A binder for this site on the mucin-binding protein of Bombilactobacillus mellis faces a mixed chemical problem. The target's strands and loops present greasy valine and proline side chains beside hydroxyl groups, charges and exposed backbone. A helix lying across them must cover the nonpolar surface while supplying partners for the polar groups it buries. All structures here were computed, and the binding outcomes were inferred from their modelled interfaces rather than measured.

Target sequence: MKTSETKSLIRTVNIHRPSGTIQTYRQPVVLVRTVYVNAVNGAKSYGSWSVGSWDAVPVPVITGYTASQAQVAAQQVTAQDSDQLLDIYYTKA

Starting minibinder, 89 residues: SEEDEGGLSEDERRDRRLARILNEFLRLYMQDPDDEGFRRIIREIMREFGLTRREMREVIRLVFHRDEDSSRRGLREVDEVVEREGLNQ

The two are predicted to dock like this:
Amino acid sequence: MKTSETKSLIRTVNIHRPSGTIQTYRQPVVLVRTVYVNAVNGAKSYGSWSVGSWDAVPVPVITGYTASQAQVAAQQVTAQDSDQLLDIYYTKA
Amino acid sequence: SEEDEGGLSEDERRDRRLARILNEFLRLYMQDPDDEGFRRIIREIMREFGLTRREMREVIRLVFHRDEDSSRRGLREVDEVVEREGLNQ
Repeated sequence: MKTSETKSLIRTVNIHRPSGTIQTYRQPVVLVRTVYVNAVNGAKSYGSWSVGSWDAVPVPVITGYTASQAQVAAQQVTAQDSDQLLDIYYTKA
Repeated sequence: SEEDEGGLSEDERRDRRLARILNEFLRLYMQDPDDEGFRRIIREIMREFGLTRREMREVIRLVFHRDEDSSRRGLREVDEVVEREGLNQ
């Protein structure tokens, strides 16, 4: 018996603007693999996971302030990766 | 051999196609659509990938497997799109 299995990962980027407003980007990705189930004993075996990606997230340049992180890079995502939470803050230059 | 030197089995090709469909749906959905936007995304995905009603319903279940309310809404919208607009049976 064959079925499809999914794994979802999400990168959440919170941009804490100097105004106090938080701008949030939520970047989900879904990976897929086949699951094989032995009809006799129910044992499972697995195909390889697909690979996904998270696109870059723009970090605004705000006059008079320095962002704690200048950019959020694009990243390839595999099943071995974990969810990410990035909080970006501004401080006065 | 049937897998070719490219290295992908038939199951891996199916999984990668399914992953493309799921991620494209999510990419459009995360643009925070209203009710009409949700239906538009379903139409676009069904047309772009040539999905039948059953295939699109499976996509909805997989995308929203941990969100029962969204899954039920999506399944209803797929049925409405197919029935009222005659899109891919």

The binder initially engaged mainly through its second helix. At one end, its Asp11, Arg14 and Asp15 made polar contacts with the target's Lys2, Ser4, Thr34 and Tyr36. Further along, its Leu18, Ala19, Leu22, Asn23, Leu26 and Met30 covered the target's Val32, Val30, Val29 and Pro28. Every substitution was made in the binder, and each design was compared with the template, the best sequence up to that point.

## Design 1: positions 12, 18 and 19

Changing glutamate 12 to leucine, leucine 18 to phenylalanine and alanine 19 to leucine was predicted to impair binding severely. No reliable complex emerged. Leu18 and Ala19 had both rested against the target's Val32, so enlarging them together may have crowded it, although no single substitution could be blamed.

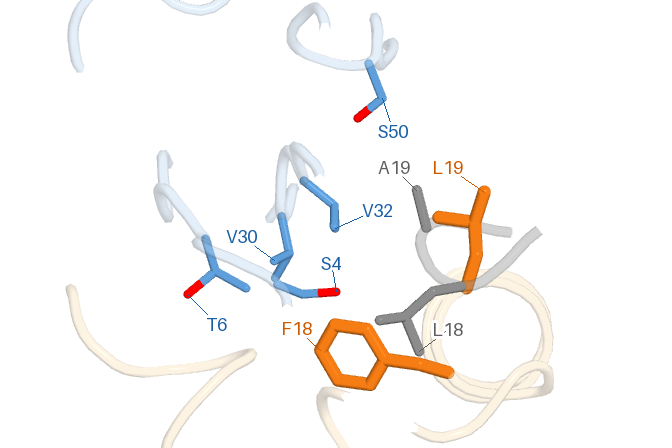
Leucine 18 to phenylalanine and alanine 19 to leucine near the target's Val30, Val32 and Ser50, with old side chains gray, new ones orange and target residues blue. These views use one predicted model apiece and draw its polar contacts as dashes; some don't hold up in repeat predictions, and the text doesn't count them.

## Design 2: position 60

Isoleucine 60 to valine left predicted binding essentially unchanged. Neither side chain, in the fourth helix, made lasting contact with the target, and the template was retained.

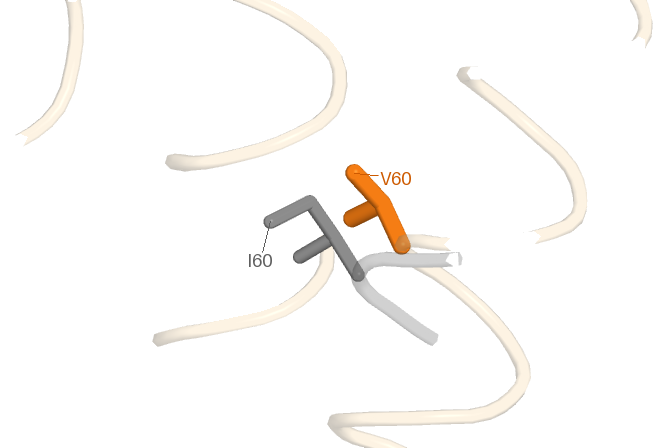
Isoleucine 60 to valine, with no target residue close enough to draw.

## Design 3: positions 11, 15 and 26

Together, aspartate 11 to glutamate, aspartate 15 to serine and leucine 26 to alanine were predicted to impair binding. Glu11 preserved the salt bridge to the target's Lys2 but lost Tyr36. Ser15 only grazed the target's Val32, giving up the aspartate's hydrogen bonds to Thr34, while Ala26 reached the target's Pro28 but no longer Val30. Any of these losses could have contributed.

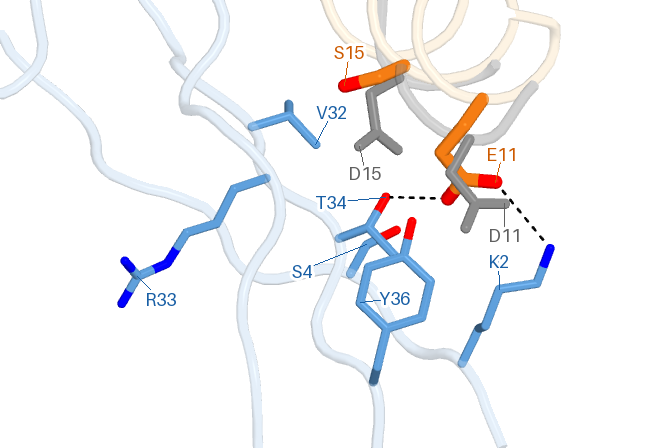
Aspartate 11 to glutamate and aspartate 15 to serine beside the target's Lys2, Val32, Thr34 and Tyr36.

## Design 4: position 30

Methionine 30 to phenylalanine made little difference to predicted binding. The ring kept the methionine's contacts with the target's Arg26 and Pro28 and also reached Ile10. This end of the helix apparently had room for bulk without rewarding it, and methionine stayed.

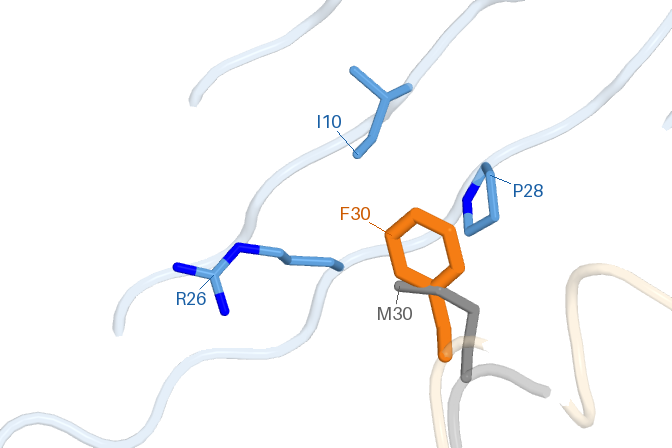
Methionine 30 to phenylalanine with the target's Ile10, Arg26 and Pro28.

## Design 5: position 19

Replacement of alanine 19 with glutamate was predicted to impair binding greatly. The glutamate formed a hydrogen bond to the target's Ser50, but the alanine's contact with Val32 disappeared. That bond was probably poor compensation for placing a larger, charged group where a methyl had met a nonpolar surface.

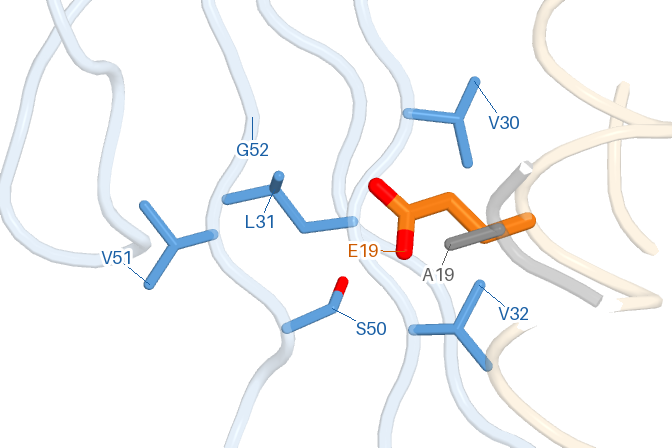
Alanine 19 to glutamate among the target's Val30, Val32 and Ser50.

## Design 6: positions 16, 23 and 62

Predicted binding held steady with arginine 16 to lysine, asparagine 23 to valine and leucine 62 to isoleucine. Like their predecessors, Lys16 brushed the target's Ser50 and Ile62 lay against its Thr6. Val23 still covered the target's Val29 and Val30 but could not reproduce the asparagine's hydrogen bond to the Val30 backbone. That bond thus seemed dispensable in this combination, which was not adopted.

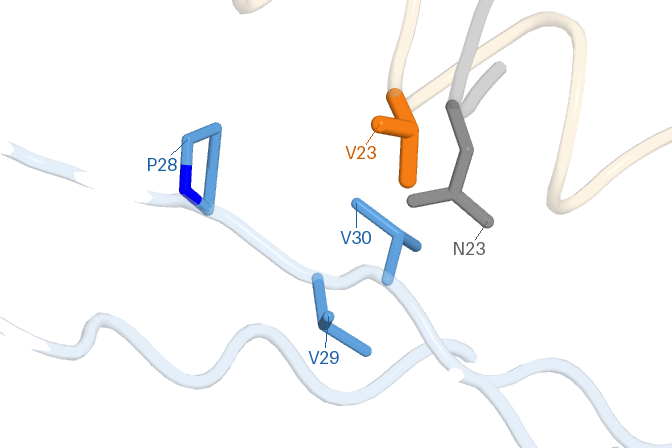
Asparagine 23 to valine beside the target's Pro28, Val29 and Val30.

## Design 7: positions 19, 22 and 23

Alanine 19 to phenylalanine, leucine 22 to tyrosine and asparagine 23 to leucine were together predicted to impair binding drastically. The binder could not be placed with confidence. The original residues had lain against the target's Val29, Val30 and Val32, and new aromatic rings there may have held the helix away from the strand.

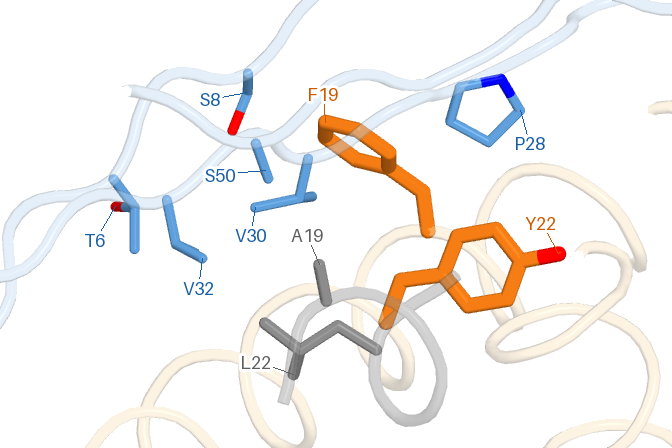
Leucine 22 to tyrosine and alanine 19 to phenylalanine near the target's Val30 and Val32.

## Design 8: positions 11, 22 and 26

With aspartate 11 changed to tyrosine, leucine 22 to phenylalanine and leucine 26 to glutamate, binding was predicted to be heavily impaired. The complex was too uncertain to assign contacts. Chemically, the substitutions removed the charge paired with the target's Lys2, added bulk over Val30 and brought a carboxylate to the nonpolar Pro28; their effects could not be separated.

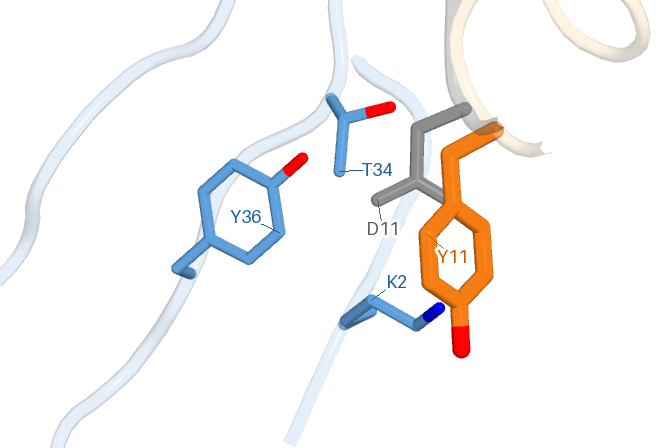
Aspartate 11 to tyrosine, laid onto the template's pose, with the target's Lys2, Thr34 and Tyr36.

## Design 9: positions 15, 22 and 26

The combination of aspartate 15 to leucine, leucine 22 to tyrosine and leucine 26 to alanine was predicted to impair binding profoundly. No dependable arrangement was found. Leucine could not supply the aspartate's hydrogen bonds to the target's Thr34, and the other substitutions reshaped the surface facing Val30. As in designs 7 and 8, a ring occupied position 22, but it was never tested alone.

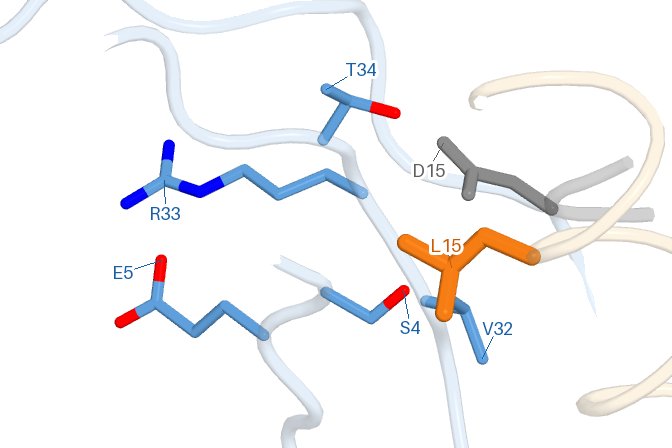
Aspartate 15 to leucine, laid onto the template's pose, near the target's Val32, Arg33 and Thr34.

## Design 10: position 22

Leucine 22 to alanine was predicted to improve binding, and this design became the template. The leucine had pressed against the target's Val30, which the alanine scarcely reached. Elsewhere, the binder's Leu18 and Ala19 eased off the target's Val32, and Asn23 lost its nonpolar contact with Val30. Meanwhile, Asp11 lay closer against the target's Lys2, and Glu12 met Gly47 and hydrogen-bonded to the Ser48 backbone. Removing bulk may have let the helix settle toward that loop.

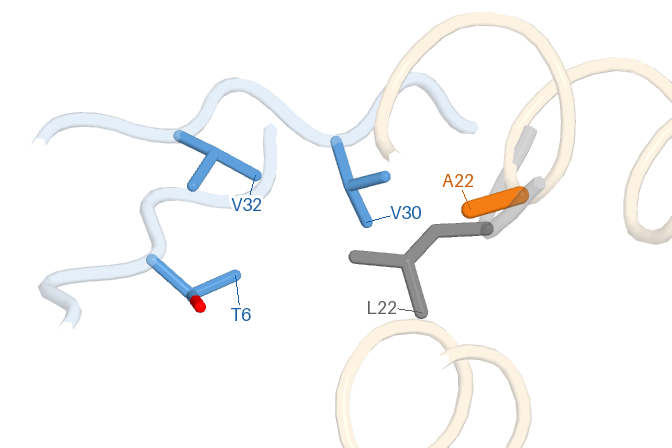
Leucine 22 to alanine with the target's Thr6, Val30 and Val32.

## Design 11: positions 16, 23 and 65

Changing arginine 16 to threonine, asparagine 23 to phenylalanine and histidine 65 to glutamine was predicted to impair binding sharply, leaving no credible complex. In the new template, Arg16 had hydrogen-bonded to the target's Ser48 and Trp49 backbone, Asn23 to its Val30 backbone, and His65, from a binder loop, to its Ser8. These separate attachments were disturbed at once, so the cause remained unresolved.

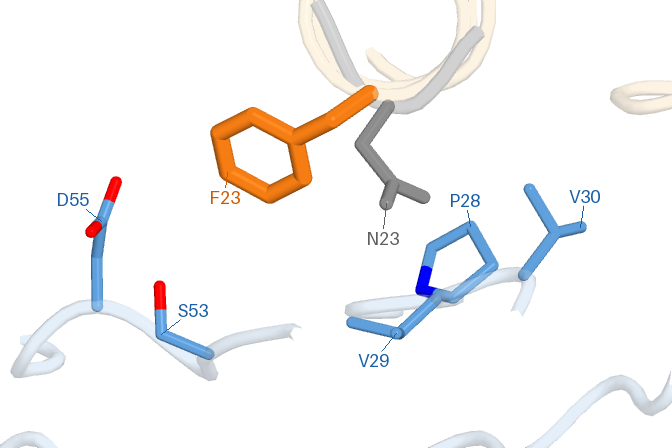
Asparagine 23 to phenylalanine, laid onto the template's pose, near the target's Pro28, Val29, Val30, Ser53 and Asp55.

## Design 12: position 26

Leucine 26 to phenylalanine was predicted to impair binding markedly. The ring retained the target's Pro28 and Val30 and added Val29. Further along the helix, however, Asp11 lost its hydrogen bond to the target's Tyr36, and Glu12 its contacts with Gly47 and the Ser48 backbone. Despite small gains at the binder's Arg16 and Ala19, the larger side chain may have shifted the helix unfavorably.

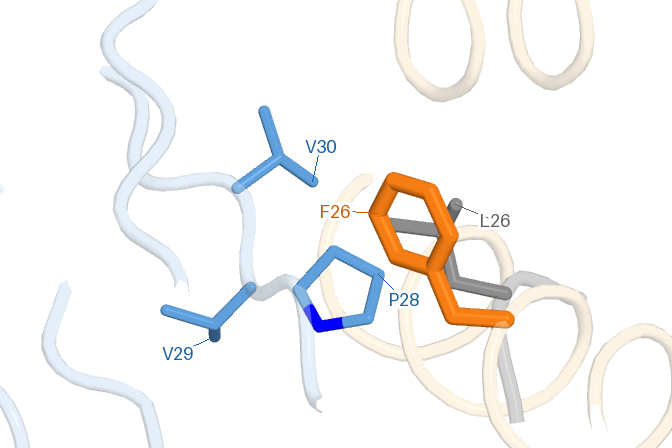
Leucine 26 to phenylalanine against the target's Pro28, Val29 and Val30.

## Design 13: position 23

Asparagine 23 to threonine had no appreciable effect on predicted binding. The threonine hydroxyl preserved the hydrogen bond to the target's Val30 backbone, though contact with Val29 lapsed. The binder's Ala19, Ala22 and Arg27 gained nonpolar contacts while Asp11 and Glu12 lost some of their interactions, an apparently even exchange. Asparagine was kept.

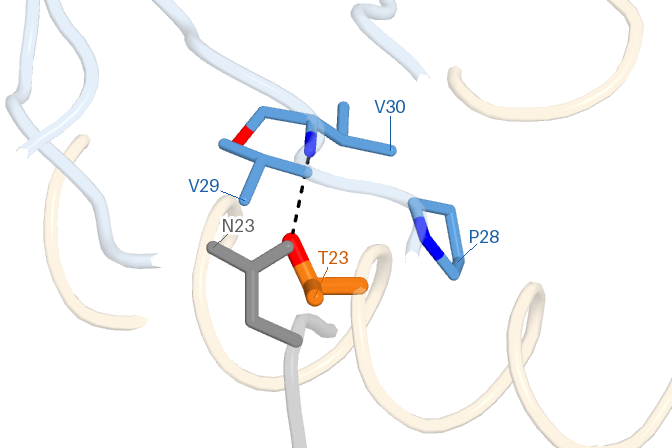
Asparagine 23 to threonine beside the target's Pro28, Val29 and Val30.

## Design 14: positions 23, 66 and 71

Combining asparagine 23 to threonine with arginine 66 to aspartate and serine 71 to methionine also left predicted binding about level. Here Thr23 kept both the target's Val29 and the bond to its Val30 backbone. Positions 66 and 71 made no persistent contact before or after, and the template stood.

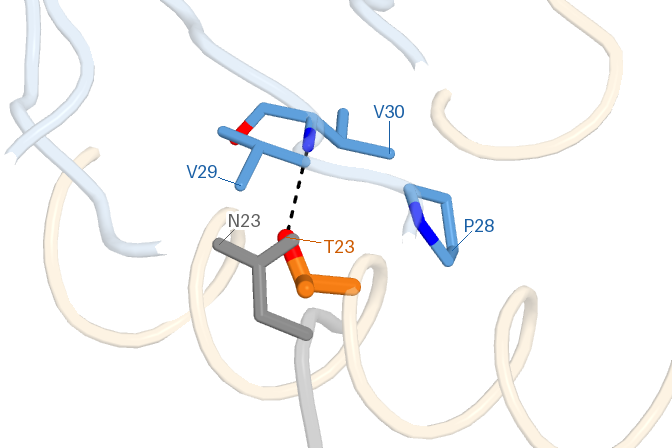
Asparagine 23 to threonine in design 14, with the target's Pro28, Val29 and Val30.

## Design 15: position 68

Glutamate 68 to arginine was predicted to impair binding. Neither residue, in the fifth helix, engaged the target consistently, so direct contacts did not explain the result. Glu12 lost the target's Gly47 and Asp15 its Arg33, while Ala19 regained Val32, but the link to the charge reversal was unclear.

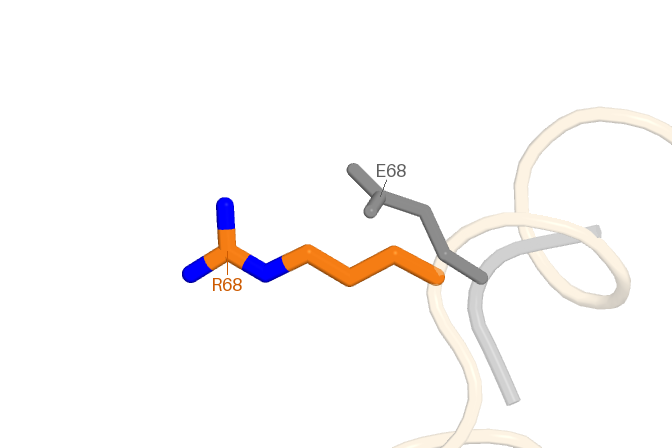
Glutamate 68 to arginine, with no target residue near enough to show.

## Design 16: position 19

On its own, alanine 19 to phenylalanine was predicted to impair binding severely. No trustworthy complex formed. The alanine had only skimmed the target's Val30, Val32 and Ser50, yet the space between them was probably too tight for a ring. This agreed with the outcomes for glutamate and, less directly, leucine at this position.

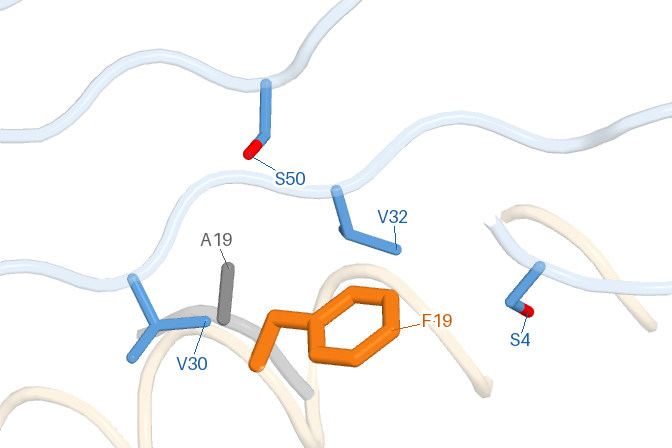
Alanine 19 to phenylalanine amid the target's Val30, Val32 and Ser50.

## Design 17: positions 16, 24 and 49

Arginine 16 to histidine, glutamate 24 to lysine and phenylalanine 49 to tyrosine were jointly predicted to improve binding, and all entered the template. Arg16 had bonded to the target's Ser48 and Trp49 backbone; His16 instead lay against Ser48 and Ser50 and hydrogen-bonded to their backbones. A compact polar ring plausibly suited this loop.

The binder's Ser9 also gained a hydrogen bond to the target's Tyr36 as Asp11 lost its own, and Arg27 bonded to the Ser53 backbone. The binder's Lys24 and Tyr49, like their predecessors, made no sustained contact, but indirect effects were possible, so histidine could not be given sole credit.

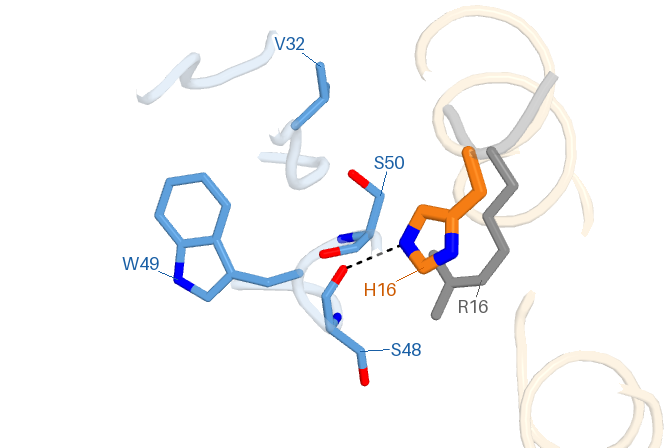
Arginine 16 to histidine at the target's Ser48, Trp49 and Ser50.

## Design 18: position 23

Asparagine 23 to tyrosine was predicted to impair binding strongly. The hydrogen bond to the target's Val30 backbone vanished, and the ring only glanced off Pro28, Val29, Ser53 and Asp55. The binder's Arg27 also lost its hold on the target's Ser53 and Asp55. Since valine had been tolerated in design 6 without the backbone bond, bulk was the likelier cause.

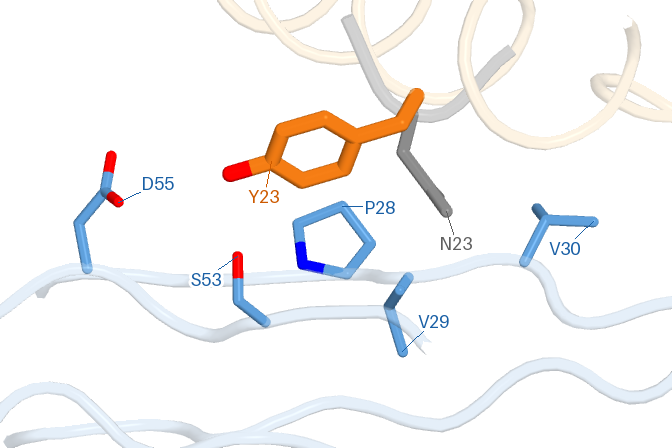
Asparagine 23 to tyrosine near the target's Pro28, Val29, Val30, Ser53 and Asp55.

## Design 19: position 66

Arginine 66 to lysine left predicted binding much as it was. Both positively charged side chains only brushed the target's Ser8 from a binder loop, and the substitution was not retained.

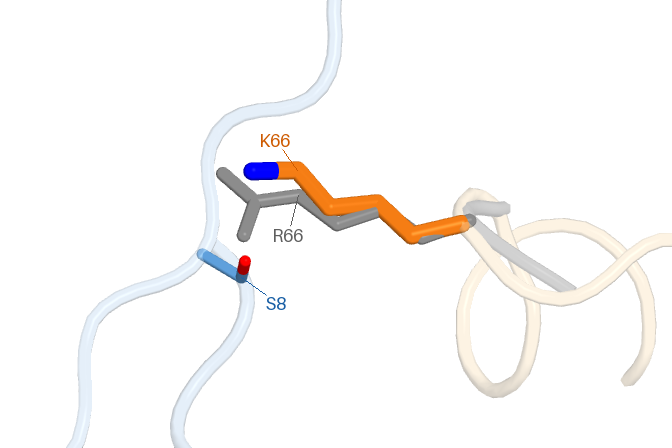
Arginine 66 to lysine near the target's Ser8.

## What the predictions favored

Design 17 was the best overall, with a confidently modelled interface and far better predicted binding than the starting binder. It carried leucine 22 to alanine, arginine 16 to histidine, glutamate 24 to lysine and phenylalanine 49 to tyrosine.

Final sequence: SEEDEGGLSEDERRDHRLARIANKFLRLYMQDPDDEGFRRIIREIMREYGLTRREMREVIRLVFHRDEDSSRRGLREVDEVVEREGLNQ

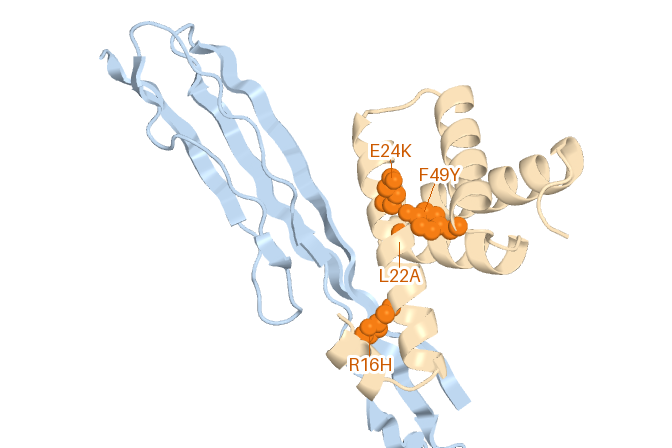
The final complex, with the target pale blue, the binder pale orange and side chains that differ from the start as orange spheres.

The predictions favored a helix with small side chains at its center. Alanine suited binder positions 19 and 22, over the target's Val30 and Val32. Position 23 accepted compact asparagine, threonine or valine against the target's Val29 and Val30. Leucine fitted position 26, over the target's Pro28 and Val30, while position 30 tolerated methionine or phenylalanine.

Polar contacts flanked this center, although their individual contributions were not isolated. The binder's Asp11 paired with the target's Lys2, Ser9 with Tyr36, and Asp15 with Thr34. Glu12 and His16 engaged the backbone of the target's loop from Gly47 to Ser50. Arg27 held the target's Ser53 and Asp55, and His65 bonded to its Ser8.

The predictions disfavored glutamate at position 19, arginine at 68, and aromatic rings at 19, 23 and 26, and probably at 22. They favored keeping the middle of the helix slim enough for the polar groups on either side to reach their partners.